# A minibinder for phosphoglycolate phosphatase

Our target is phosphoglycolate phosphatase from Lampropedia cohaerens.

Target sequence: MARTRTYSMIVFDLDGTLIDSWPGLWLAIEQDLAVQQGELDLDMLRHGLSMGIASVCQLAVSQAGLTGDAAAQAGARIAQGYARTGWQVAHPYEGAGHMLQVLHEHGFALGLCTNRSRLTTDALLESLGWQGFFSASVCLDEGMAPKPAPAPLLAVIDRLGGAASALFVGDSHIDAACAAAAGVDFAAHLNGYHNHPSELEPQVFGFARHTELAQWLGVRPPVTTETNHG

Starting binder sequence: MSRRERRREEVLRELLEAFYRFLQGGVSYEAFLDFENALFEVLVANPDDPEIQDFFNRLYFVAYRLYRRRERRER

Nothing here is measured: every structure and every effect on binding is a computed prediction.

## The middle of helix 2

Carrying L43F, the binder forms a weaker predicted interaction than the starting design. Its Leu43 only grazes the target's Ser55, and with phenylalanine there is no reliable bound structure to explain the loss. We keep leucine.

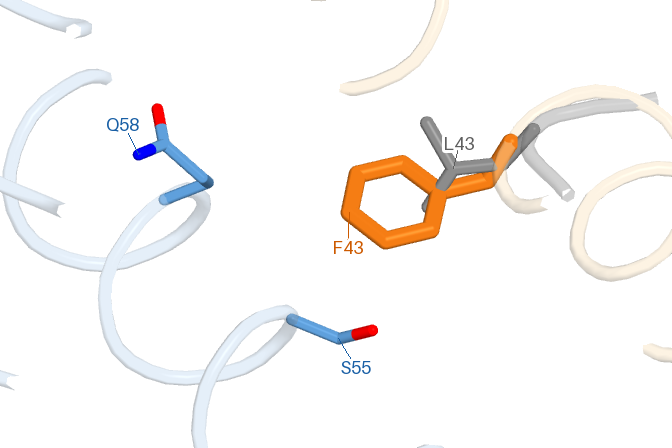
L43F near the target's Ser55 and Gln58, with the old side chain gray, the new one orange and target residues blue. Only one of the repeated predictions is pictured each time, with dashes for its possible hydrogen bonds; a bond that most other predictions lack is treated as absent in the text.

For the binder carrying E36Q, predicted association is strongly favored over the starting design. Glu36 hydrogen-bonds to the target's His47, whereas Gln36 bonds to Ser50 and His173 and rests against Met51. The binder's Gln53 also reaches the target's Gln58. A neutral amide can both donate and accept hydrogen bonds, and is probably easier to bury beside methionine than a charge. We carry E36Q forward.

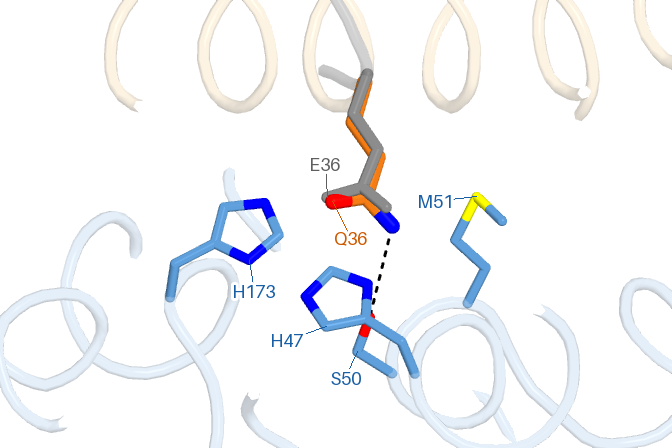
E36Q among the target's His47, Ser50, Met51 and His173.

Versus the best design so far, N37D+L39F is predicted to bind better. Asp37 keeps asparagine's contact with the target's Pro148 and its hydrogen bond to His173. Phe39 reaches the target's Met51, where Leu39 has no lasting contact.

Elsewhere, the binder's Tyr29 and Phe61 gain packing, Gln53 and Phe56 lose some, and Gln36 gives up its bond to the target's His173. Covering Met51 with a ring may help, but we cannot separate the two substitutions. Both stay.

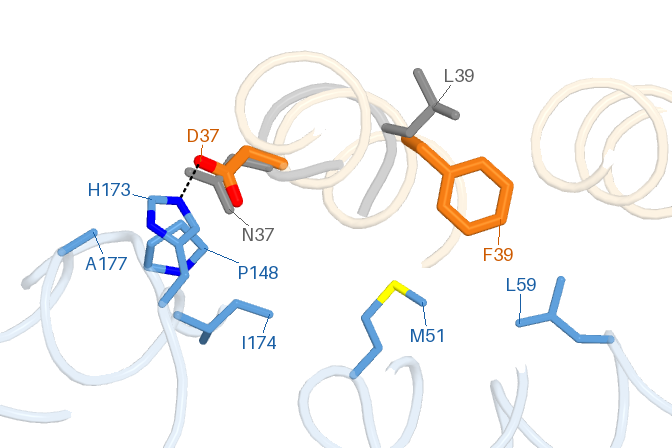
N37D+L39F with target residues including Met51, Pro148 and His173.

## Helix 3 around the target's Met44

After F61Y, we expect about the same affinity as the best design so far. Phe61 lies against the target's Met44, Leu59, Ser62 and Gln63; tyrosine retains only Met44 and Gln63. The binder's Asn57 also loses its hydrogen bond to the backbone of the target's Gln58. These losses cost surprisingly little, but nothing is gained, so Phe61 stays.

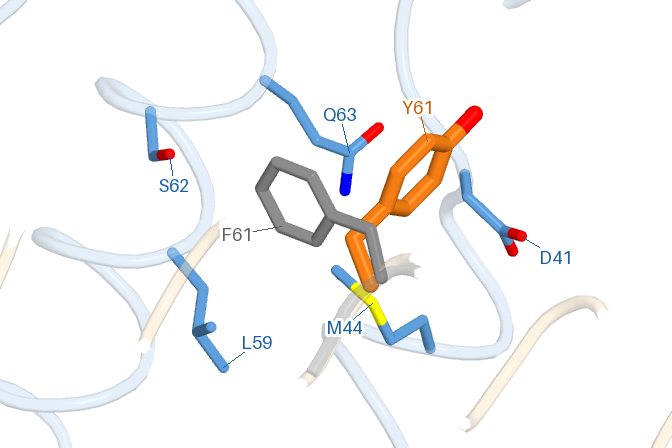
F61Y beside the target's Met44, Leu59, Ser62 and Gln63.

The complex with the Y64F variant is predicted to be far less tight than with the best design so far. Tyr64 sits against the target's Asp43, Met44 and His47, and hydrogen-bonds to Asn195 and the Asp43 backbone. Phenylalanine keeps the Met44 and His47 contacts but has no hydroxyl for those bonds, which likely explains the drop.

The binder's Phe39 also leaves the target's Met51. A new hydrogen bond from Gln36 to the target's His47 and a salt bridge from Arg68 to the target's Asp41 do not make up the difference. We keep Tyr64.

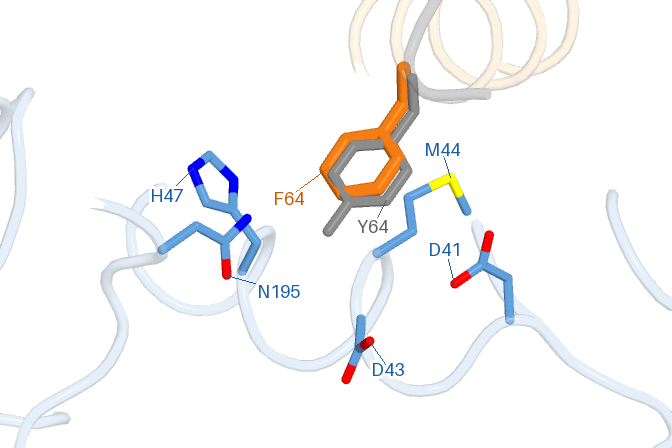
Y64F with the target's Asp41, Asp43, Met44, His47 and Asn195.

## The ends of helix 2

Now take V44I: in predicted binding, it falls far short of the best design so far. Val44 rests on the target's Pro146, in a loop. The extra carbon might fit awkwardly, but the variant has no dependable bound structure to tell us. Valine stays.

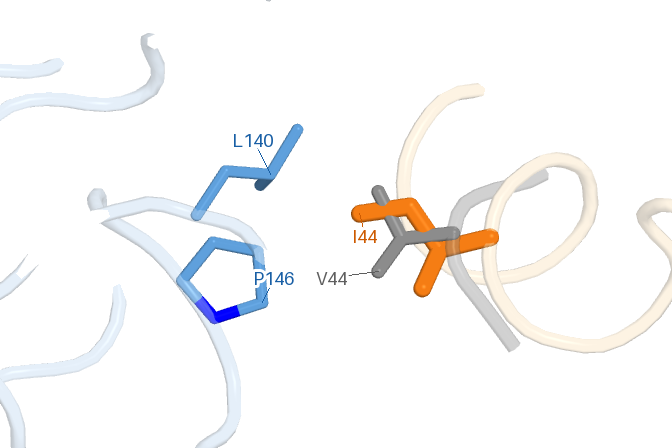
V44I near the target's Leu140 and Pro146.

Carrying Y29M, the binder forms a stronger predicted interaction than the best design so far. Tyr29 touches the target's His196 and Glu199; methionine touches Ser198 and Glu199, and the binder's Arg68 now meets the target's Asn195. Perhaps a flexible chain follows this surface more easily than a rigid ring. Y29M joins E36Q+N37D+L39F.

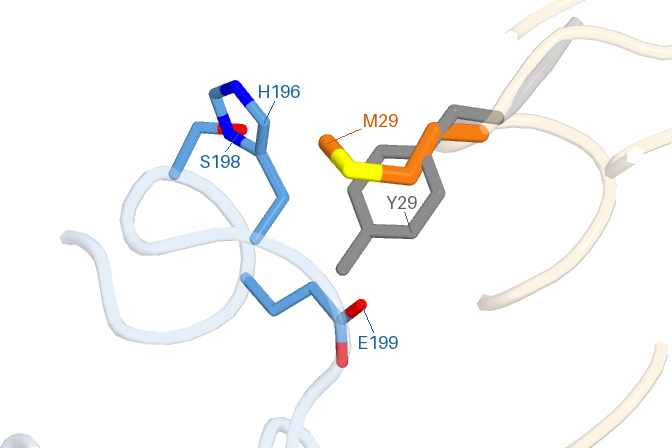
Y29M beside the target's His196, Ser198 and Glu199.

## Both helices and the target's loops

For the binder carrying Y64H, predicted association is strongly disfavored relative to the best design so far. Histidine preserves the hydrogen bond to the target's Asn195 and the contact with Met44, but loses His47 and Asp43, including the backbone bond. Together with Y64F, this suggests that the site needs both the reach of tyrosine's ring and its hydroxyl. Tyr64 stays.

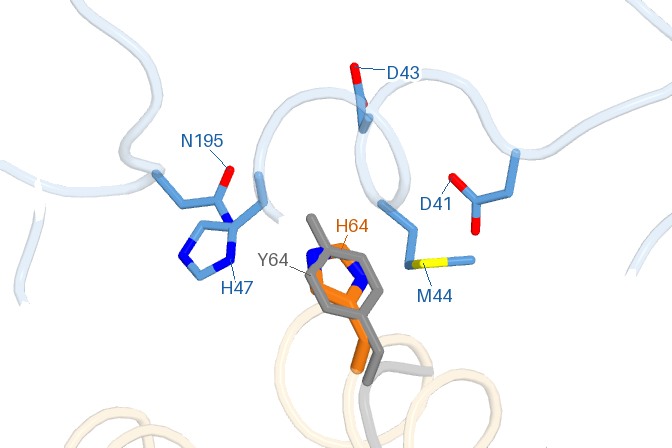
Y64H with the target's Asp43, Met44, His47 and Asn195.

Versus the best design so far, F40M+D54N is predicted to bind about equally well. Like phenylalanine, Met40 touches the target's Met51 and Pro146, but it trades Asn115 for Pro148 and Ile174. Asn54 stays against the target's Thr67 while losing aspartate's bond to the Gly68 backbone, and the binder's Gln36 picks up the target's Ile174. The substitutions may each be neutral or may cancel out. We keep neither.

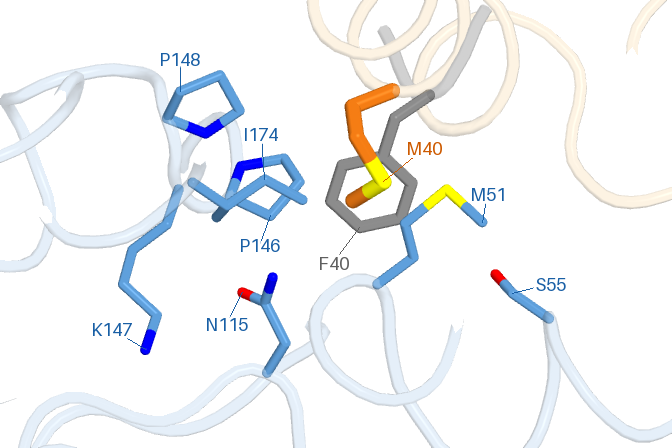
F40M among the target's Met51, Asn115, Pro146, Pro148 and Ile174.

After Q53L, computed affinity is roughly level with the best design so far. Gln53, on helix 3, has no persistent partner at this stage, and leucine merely brushes the target's Gln58. Although the binder's Leu43 settles against the target's Ser55, position 53 seems too peripheral for added hydrophobicity to matter. Glutamine stays.

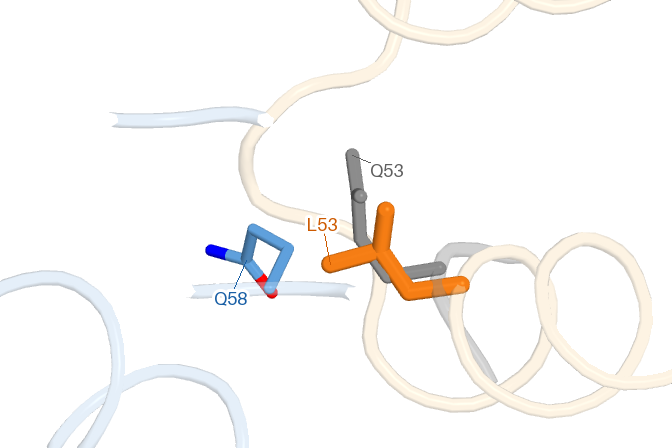
Q53L near the target's Gln58.

The complex with the E41Q variant is modelled as about as tight as with the best design so far. Glu41, on helix 2, makes no regular contact, while glutamine touches the target's Pro146 and hydrogen-bonds to its backbone. Why no gain? An exposed hydrogen bond may simply replace one to water. We keep Glu41.

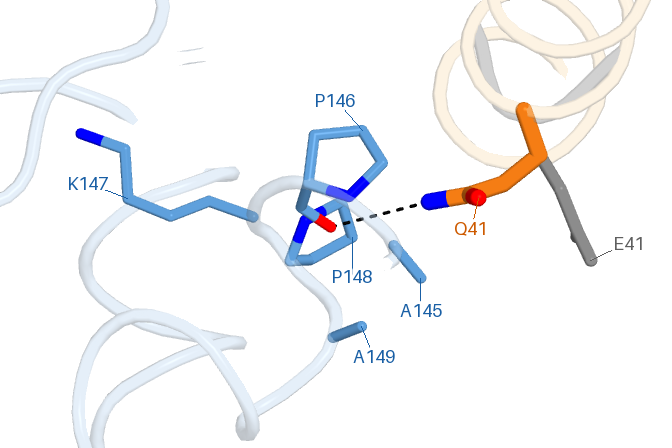
E41Q beside the target's loop from Ala145 to Ala149.

Now take V44Y: its predicted binding roughly matches the best design so far. Tyrosine keeps valine's contact with the target's Pro146, leans on Leu140, and hydrogen-bonds to the backbones of Leu140 and Met144. Shedding water may offset those bonds. Notice that this large ring is tolerated, so size alone cannot explain V44I. Val44 stays.

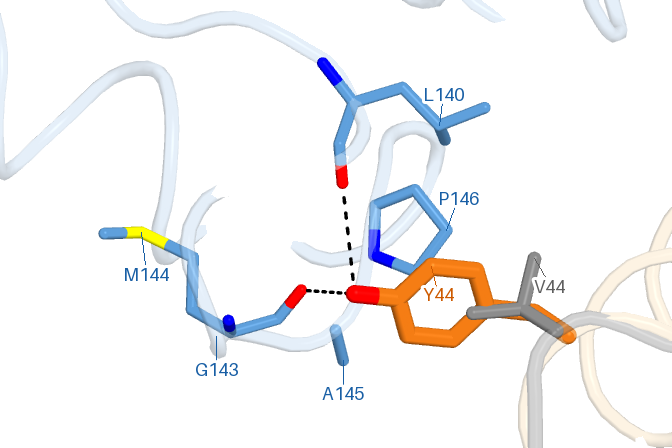
V44Y with the target's Leu140, Met144 and Pro146.

## From the target's Met44 to Glu199

Carrying Y60Q, the binder forms a much weaker predicted interaction than the best design so far. Tyr60, on helix 3, nestles among the target's Met44, Met51 and Leu59. A smaller, polar amide probably covers this hydrophobic patch poorly, though the variant cannot be placed on the target with confidence. We keep tyrosine.

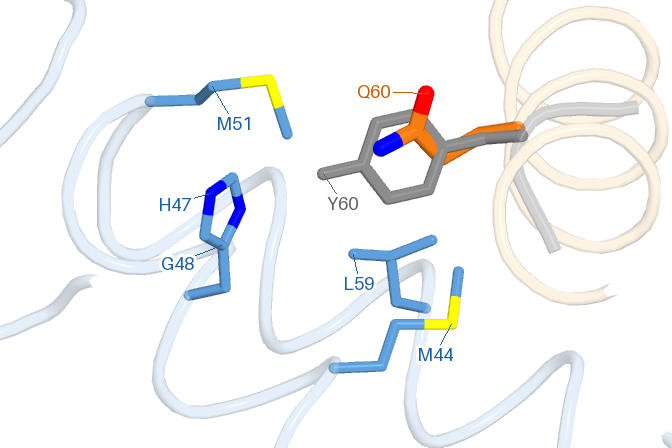
Y60Q among the target's Met44, Met51 and Leu59.

For the binder carrying L33F, predicted association is about on par with the best design so far. Leu33, on helix 2, touches the target's His173 and Glu199. Phenylalanine adds His47, but the binder's Tyr64 loses its packing against the target's Asp43, possibly an even trade. Leucine stays.

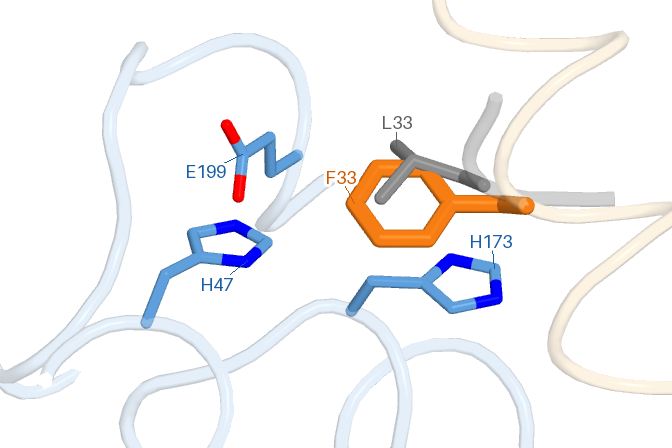
L33F beside the target's His47, His173 and Glu199.

Versus the best design so far, M29L is predicted to bind about as well. Leucine keeps methionine's contact with the target's Glu199 and swaps Ser198 for His196. Those are tyrosine's former partners, so the earlier gain may reflect an aliphatic side chain more than contact with Ser198. We keep Met29.

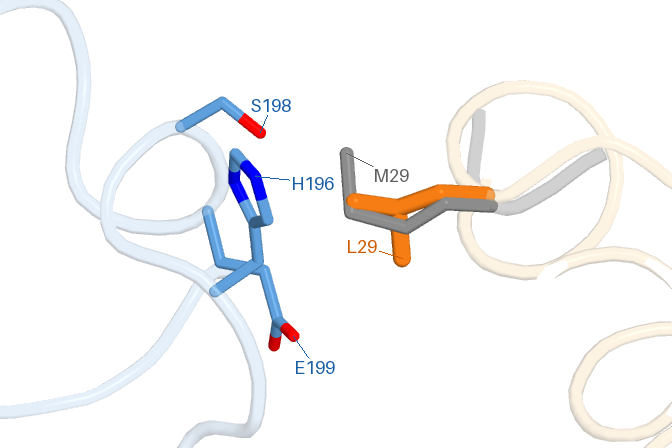
M29L with the target's His196, Ser198 and Glu199.

## The whole interface

The best design overall carries Y29M+E36Q+N37D+L39F. It is predicted to bind far better than the start, with a confidently modelled interface.

Final sequence: MSRRERRREEVLRELLEAFYRFLQGGVSMEAFLDFQDAFFEVLVANPDDPEIQDFFNRLYFVAYRLYRRRERRER

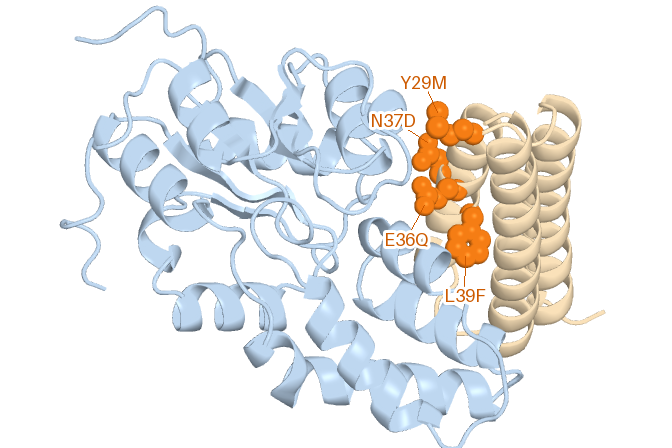
The final complex, with the target pale blue, the binder pale orange and the side chains from Y29M+E36Q+N37D+L39F as orange spheres.

So what does this target want? On the binder's helix 3, the predictions favor Tyr60 over the hydrophobic patch of the target's Met44, Met51 and Leu59, and Tyr64 bridging the target's Asp43 backbone and Asn195. Position 61 accepts phenylalanine or tyrosine, while Asp54 and Asn57 supply bonds to the target's backbone that appear less critical.

On helix 2, they favor neutral glutamine over glutamate at 36, where the final structure shows packing against the target's Met51 without the earlier hydrogen bonds. They also favor methionine or leucine at 29, and Asp37 with Phe39 as a pair. Leu33, Phe40 and Val44 provide further packing, with some room for alternatives.

The predictions argue against phenylalanine or histidine at 64, glutamine at 60, phenylalanine at 43 and isoleucine at 44. Extra hydrogen bonds to the loop around the target's Pro146 bring no clear predicted gain.